The target is a bacterial polyketide cyclase/dehydrase.

Target sequence: MKSYESSATINATPAQVWAVLTDGANWPNWDSGVTKVEGGIEPGAKIRVTSAASPDRTFPVKVTAMTPHSGMTFSGGMPLGLFRGVRTYTLSSTSDSVTEFRMREEYTGLMLPLIWKSMPDLQPSFDQFASGLKKRVEGGA

Starting binder sequence: SKEEKNRKLFKKLIKVLKEIVKKLAKEGELSPEEEKEYKEEIKKLVKEMPYLSDEEMEEIEEIMKELAEYFFQ

Here is the predicted structure of the unmutated complex.
Amino acid sequence: MKSYESSATINATPAQVWAVLTDGANWPNWDSGVTKVEGGIEPGAKIRVTSAASPDRTFPVKVTAMTPHSGMTFSGGMPLGLFRGVRTYTLSSTSDSVTEFRMREEYTGLMLPLIWKSMPDLQPSFDQFASGLKKRVEGGA
Amino acid sequence: SKEEKNRKLFKKLIKVLKEIVKKLAKEGELSPEEEKEYKEEIKKLVKEMPYLSDEEMEEIEEIMKELAEYFFQ
């Protein structure tokens, strides 16, 4: 198993963070590192997310869990257990006006040993999303 | 050479992946026997391959996009 993660302390309520986080159509309109989101972020939805770091790479993912103001999970991959990515977004309140945001993605599958060696380092993109979310939520208040 | 061996292994991997795409597109599913055979061949090829070039990774990604459409069946 291989993974990436990032986090941010956001001076806002979980509801305020959640509203920005789940508004996938507007991810391209802030420093998310995402150029396009096709589909709405809703439980069970199949969506497509296109990263600025990989503009020709649009992968379908499914929203497999969604708990308002608390977290959501995206799952994508290839059939036959060849490759799987599971991305989890979590919000936890440290006070009435401060939210700890965490983003983690885990990769598994038969092709992972080969794909991982050839993947670009995505840590900067994960960090960009976390800091961009913080800026958008705090700046857009 | 290592590069020539890697290219031959890559061509085999691509052929297997493309065959899977064709069968899924035509038949909608694989038999349990077919699935087992493809997984074992891919596992063997991946174990023997040390890397993918940038060009080879691009080819894999295009096939991965096609296969991903069948992930949610």
């Amino acid at each position: 198993m291989k993974s990436y993660e990032s986090s941010a302390t956001i001076n806002a309520t979980p509801a305020q963070v959640w509203a920005v986080l789940t508004d996938g159509a507007n991810w391209p309109n802030w420093d998310s590192g995402v150029t396009k989101v096709e589909g709405g972020i809703e439980p069970g939805a199949k969506i497509r997310v296109t990263s600025a770091a990989s503009p020709d790479r649009t992968f379908p993912v499914k929203v497999t869990a969604m708990t308002p103001h608390s977290g959501m999970t995206f799952s994508g991959g290839m059939p036959l257990g060849l490759f799987r990515g599971v991305r989890t977004y979590t919000l936890s309140s440290t006070s009435d006006s401060v939210t700890e945001f965490r983003m983690r993605e885990e990769y598994t599958g038969l092709m992972l040993p080969l794909i991982w060696k050839s993947m670009p380092d995505l840590q900067p993109s994960f960090d960009q999303f976390a800091s961009g979310l913080k800026k958008r939520v705090e700046g857009g208040a | 050479s290592k590069e020539e061996k890697n290219r031959k292994l890559f061509k085999k991997l691509i052929k297997v992946l493309k065959e899977i795409v064709k069968k899924l597109a035509k038949e909608g599913e694989l038999s349990p026997e077919e699935e087992k055979e493809y997984k074992e061949e891919i596992k063997k090829l991946v174990k023997e391959m040390p890397y993918l070039s940038d060009e080879e990774m691009e080819e894999i990604e295009e096939i991965m996009k096609e296969l991903a459409e069948y992930f949610f069946q």

All structures and binding effects described here are inferred by computation, not observed in experiments.

V46S/L52Y/K65W/F71V may, by prediction, render the binder less potent than the starting design. The binder's V46 rests against target M111, P113 and L114, whereas serine only grazes M111, so lost hydrophobic contact is a plausible cost. Y52 and W65 find new contacts but give up hydrogen bonds to target S118 and D56, respectively, and V71 no longer reaches target G76. The starting design stays.

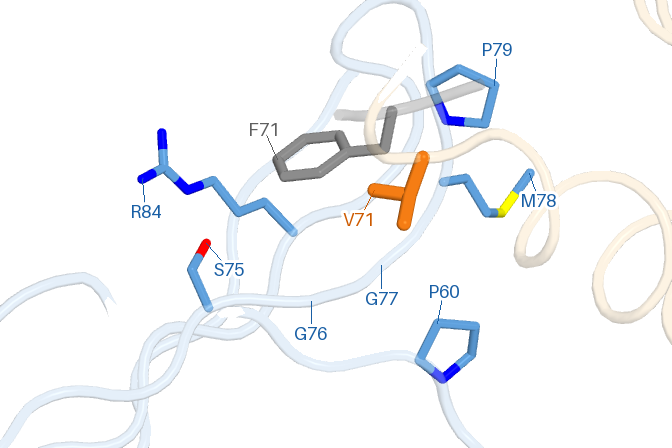
F71V near target G76, G77 and M78, with the old side chain gray, the new one orange and target residues blue. Each close-up shows one of several predicted models, with close polar atoms joined by dashes; the text counts only contacts that most of the models share.

With V46T/E69Q in place, predicted binding is far weaker than for the starting design. The variant cannot be placed reliably on the target, so only the old contacts offer clues. Threonine would bring a hydroxyl to the nonpolar patch around target M111, and glutamine lacks the charge that pairs binder E69 with target K46 and R48. Both mutations roughly preserve shape while changing chemistry.

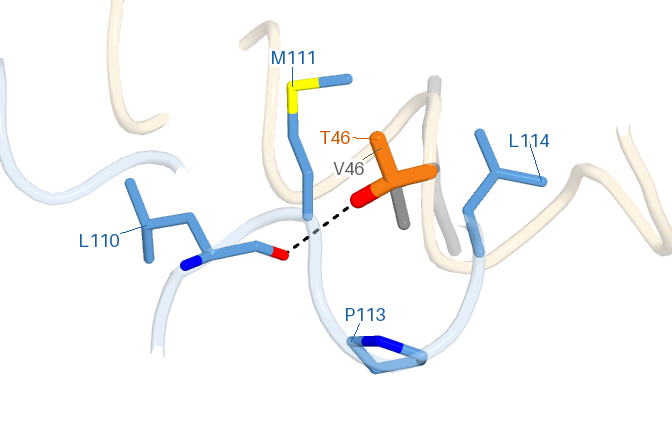
V46T beside target L110, M111, P113 and L114.

The binder with L17F/I20K/L52R/A68V is expected to bind far less avidly than the starting design. No dependable bound structure emerges. I20K and L52R put positive charges where nonpolar side chains lay near target L80 and L114, while L17F and A68V add bulk against target M111 and P60. Any of these could disturb the fit.

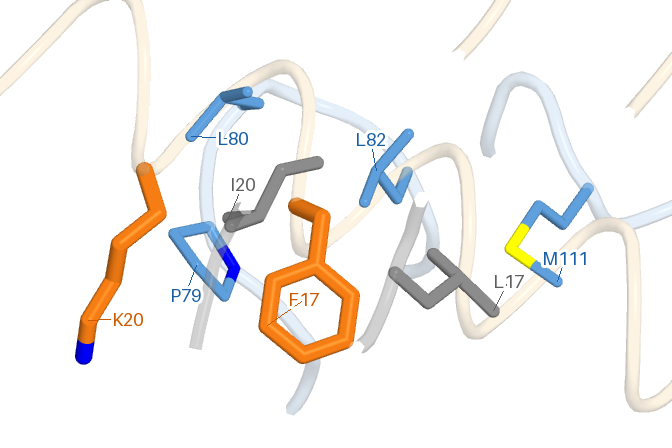
L17F and I20K, overlaid on the earlier design's pose, near target P79, L80, L82 and M111.

Once L24F/E61D/M64V/Y70V is made, the binder is predicted to grip the target much more loosely than the starting design does. The long side chain of binder M64 reaches target F59, M78, F83 and I115, but valine reaches only M78. Underfilling this hydrophobic cluster is a likely cause, though it is not tested alone. D61 keeps the salt bridge to target R57, F24 meets target L80, and V70 loses only a marginal contact.

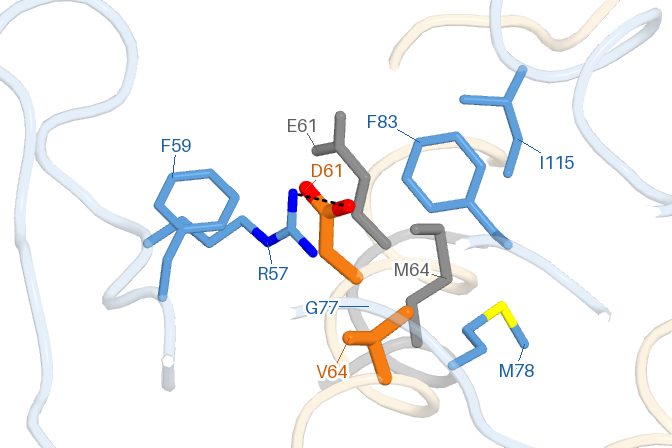
M64V and E61D with target R57, F59, M78, F83 and I115.

The model suggests that L13I/E69L leaves affinity far lower than that of the starting design. Binder position 13 only brushes target M111 and L114 with either side chain. Leucine at 69, however, forfeits the salt bridges to target K46 and R48 and finds no replacement, while binder K65 loses target D56 and F59. An acid at 69 probably suits this basic patch better.

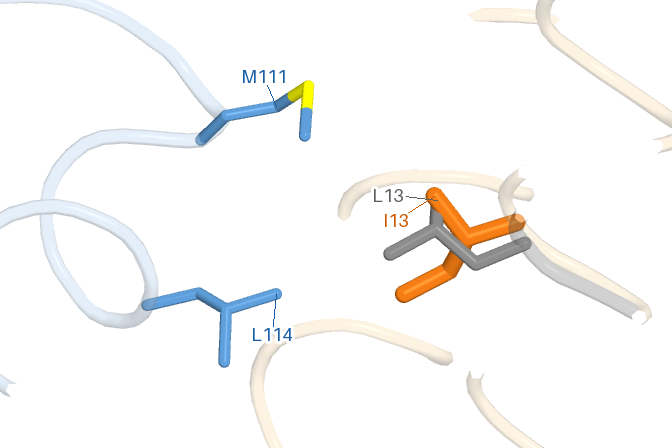
L13I next to target M111 and L114.

In this model, L13Y/F71M appears to leave the binder much worse at binding than the starting design. Y13 settles against target M111 and L114, and M71 keeps target G77 and M78 while losing G76. Binder V46 also loses target M111, and binder F72 loses target P60. Tyrosine might crowd its neighbors, but these modest changes do not readily explain so large a drop.

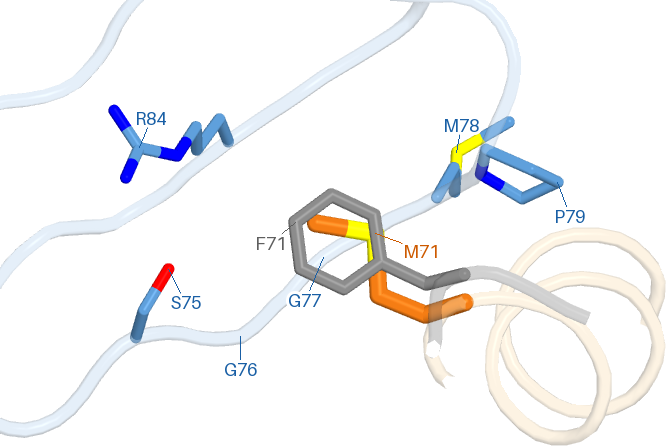
F71M alongside target G76, G77, M78 and P79.

L17K/L24A/E61L/F71T may render the binder far less potent than the starting design, according to a prediction that yields no trustworthy complex. L17K puts a charge where leucine touched target M111, and E61L removes the charge that paired with target R57, so both plausibly mismatch their surroundings. L24A and F71T shrink side chains near the target's G76 to P79 stretch.

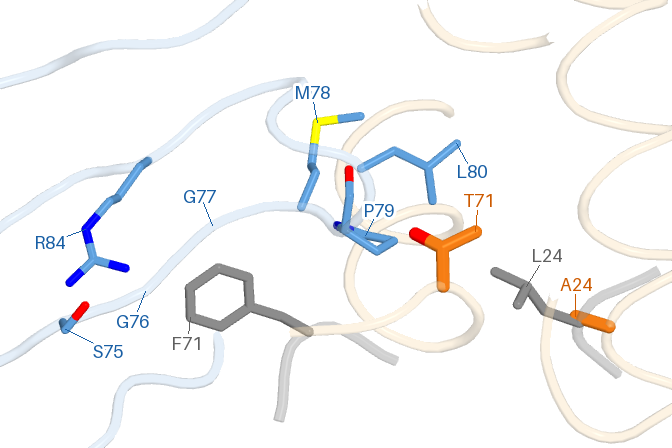
F71T and L24A, overlaid on the earlier design's pose, near target G77, M78, P79 and L80.

With I20F/F71Y in place, computed binding is much weaker than for the starting design. F20 extends a faint contact with target L80 into packing against L80 and L82. Y71, though, leaves target G76, G77 and M78 for P79, and binder K65 and A68 lose their hold on target D56, F59 and P60. The added bulk may unseat the binder's third helix.

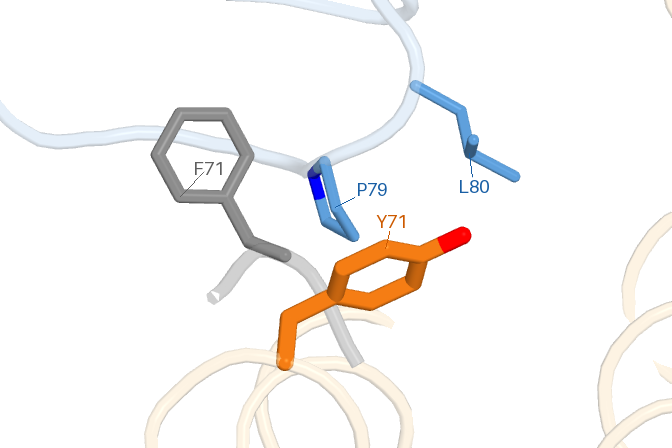
F71Y near target P79 and L80, with the old binder overlaid on the new pose.

The binder with L17F/L67K should, in the model, bind less avidly than the starting design. F17 adds target M78 and L82 to the existing M111 contact. Binder L67 lay against target M78 and P79, but lysine only skims P79, and the binder shifts, with its M64 losing target F83. A charge may be unwelcome on this nonpolar surface, or the new ring may displace its neighbors.

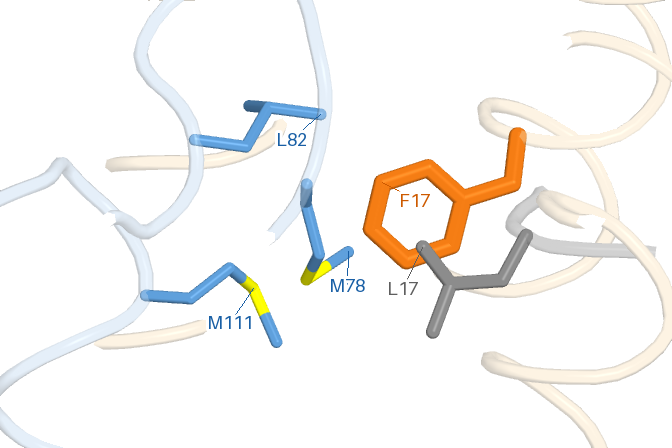
L17F among target M78, L82 and M111.

Once M57Y/F71N is made, the binder is predicted to grip the target more tightly than the starting design does. Binder M57 contacted only target S118, whereas tyrosine spans S118, M119 and P120. Aromatic rings often sit well against proline, which may explain the gain, although the two mutations are not separated. N71 trades target G76 for P79, and binder I20 gains target L80. Both mutations are carried forward in the best design so far.

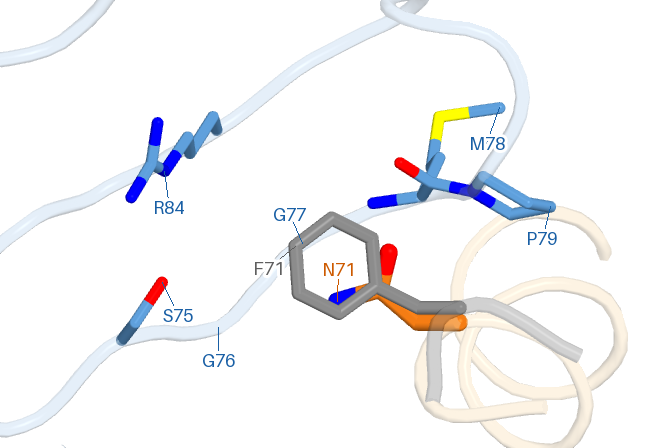
F71N beside target G76, G77, M78 and P79.

The model suggests that A68G/E69W leaves affinity far below that of the best design so far. Glycine removes the methyl group that rested on target P60 and may also loosen the binder's third helix. Tryptophan replaces the salt bridge to target R48 with a glancing touch, so bulk seems a poor substitute for charge here. Nearby, binder N71 and F72 lose contacts too.

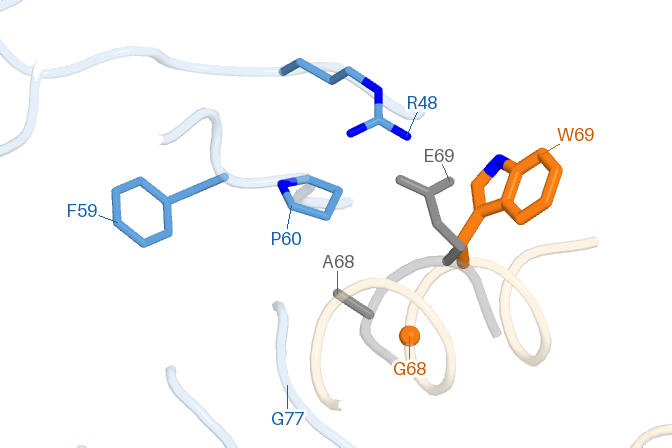
E69W and A68G with target R48, F59, P60 and G77.

In this model, L30F/E35S/P50Q/E69I appears to make a worse binder than the best design so far. F30 still meets target L80, and Q50 retains the hydrogen bond to target K117, which comes from the binder's backbone. The shorter S35 largely withdraws from target L80, and I69 cannot pair with target R48. Those two losses are the likelier causes.

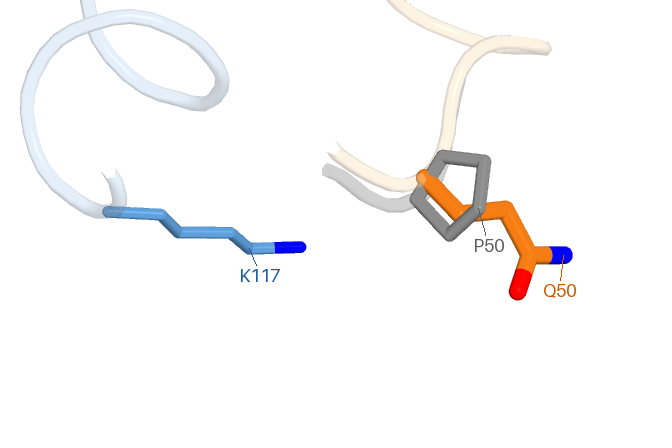
P50Q next to target K117.

L24I/K65Q/L67G/F72Y is predicted to render the binder far less potent than the best design so far. Glycine at 67 abandons target M78 and P79, and residue 72 moves from target K46, P60, V61 and K62 over to P79. The whole binder repositions, with I24 meeting target L80 and Q65 bonding to the backbone of target G77. Losing leucine's packing and helix support could drive this rearrangement.

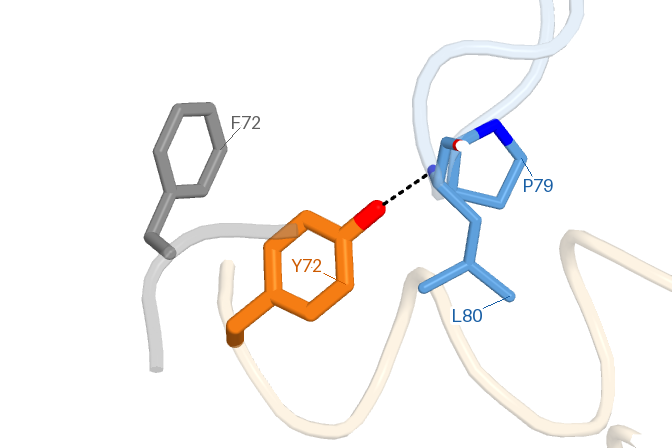
F72Y near target P79 and L80, with the old binder overlaid on the new pose.

With K39R/L52F/E61Y/N71L in place, modelled binding is about the same as for the best design so far. R39 reproduces lysine's contacts with target L80 and L110, while F52 keeps target L114 but loses S118. Y61 gives up a salt bridge yet lies against target R57 and F59, and binder E58 takes over the pairing with that arginine. L71 exchanges target M78 and P79 for G76 and R84. Gains and losses seem to cancel, and none of these mutations is kept.

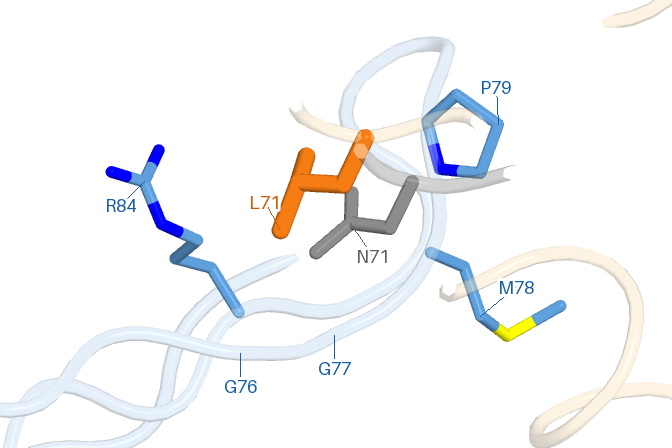
N71L beside target G76, G77, M78, P79 and R84.

The binder with I20M/K43F is expected to bind much less avidly than the best design so far. Locally, M20 still meets target L80, and F43 sits more fully on target L110 than lysine did. But the binder moves, pulling its L17 off target M111 and its L30 and E35 off target L80. A better local contact may come at the expense of the overall fit.

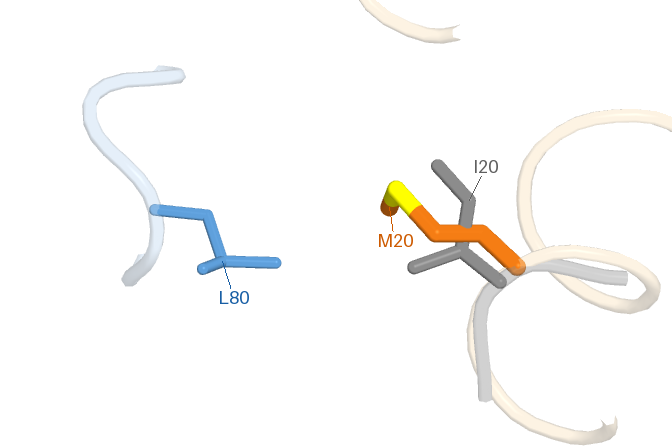
I20M near target L80, with the old binder overlaid on the new pose.

Once E35D/F72W is made, the computed grip on the target is looser than that of the best design so far. Aspartate is one methylene shorter than glutamate and hardly reaches target L80, which binder I20 also loses. W72 gains target R48 and a backbone hydrogen bond to target K46, but leaves target V61 and K62. Reduced packing at either site could be responsible.

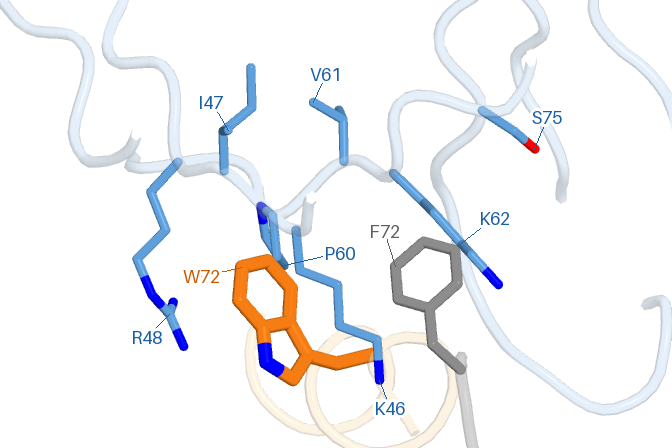
F72W among target K46, R48, P60, V61 and K62.

The model suggests that K39V/Y51F leaves affinity about where it was in the best design so far. V39 loses lysine's hydrogen bond to the backbone of target L80 and most of its contact with target L80 and L110, so these interactions appear dispensable. Either ring at binder position 51 only grazes target L114. Neither mutation is carried forward.

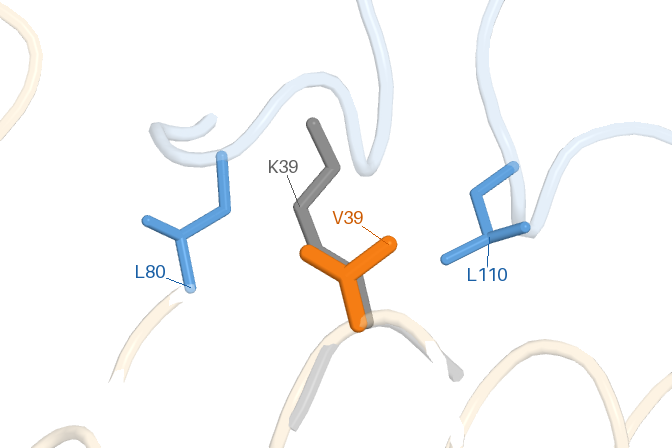
K39V beside target L80 and L110.

In this model, L24N/E35F/M49F/L67R appears to leave the binder far worse at binding than the best design so far. R67 loses leucine's contacts with target M78 and P79, and the binder slides into another position. F49 keeps target L114 and adds a backbone hydrogen bond to target K117, but F35 moves from target L80 to L110, and N24 remains peripheral. Removing L67 again accompanies a displaced binder, although other mutations may contribute.

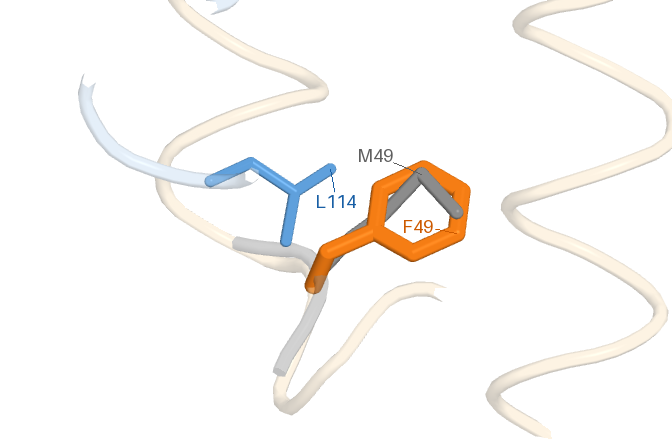
M49F near target L114, with the old binder overlaid on the new pose.

E62D/K65E/N71G/F72I may, by prediction, render the binder more potent than the best design so far. Binder positions 62 and 65 previously made little or no contact, and now both form salt bridges with target R57, while E65 also hydrogen-bonds to the backbone of target T58. G71 trades packing for a backbone hydrogen bond to target R84, and I72 preserves phenylalanine's contacts. Better charge matching around the target's R57 is a plausible explanation, but no mutation is isolated. All four are kept.

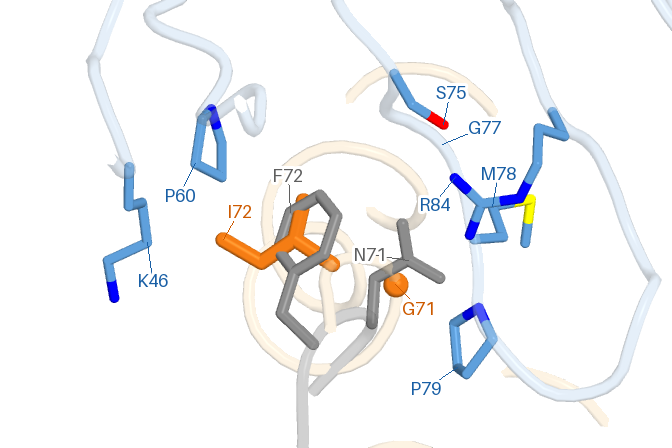
F72I and N71G with target K46, P60, G77, M78 and R84.

The best design overall is the starting binder with M57Y/E62D/K65E/F71G/F72I: SKEEKNRKLFKKLIKVLKEIVKKLAKEGELSPEEEKEYKEEIKKLVKEMPYLSDEEYEEIEDIMEELAEYGIQ

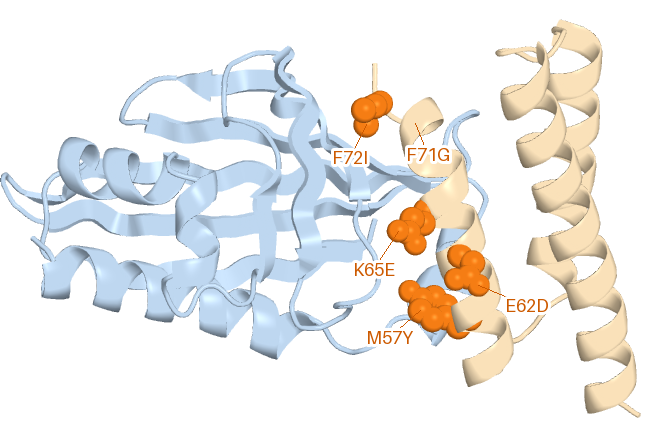
The final complex, with the target pale blue, the binder pale orange and side chains that differ from the start as orange spheres.

For this target, the predictions favor a hydrophobic binding face bordered by acids. Binder L17, I42, V46, M49, L52 and I60 cover the target's M111 and L114 patch, while binder I20, L30 and E35 meet target L80. A long nonpolar side chain at binder position 64 suits target M78 and F83, with leucine at 67 against target P79 and alanine at 68 against target P60. Tyrosine at 57 fits along target S118 to P120, and isoleucine or phenylalanine at 72 covers target P60 to K62. Acids at binder positions 58, 61, 62 and 65 surround target R57, and glutamate at 69 pairs with target R48. Binder positions 39 and 71 allow more variety, and 71 needs no large side chain.

The predictions disfavor removing the charge at binder position 69, shortening M64, replacing L67 with glycine or a basic residue, and placing polar groups at 17 or 46. They also argue against added bulk that gains a local contact while displacing the rest of the binder. Because every variant combines mutations, each of these single-position preferences remains an inference.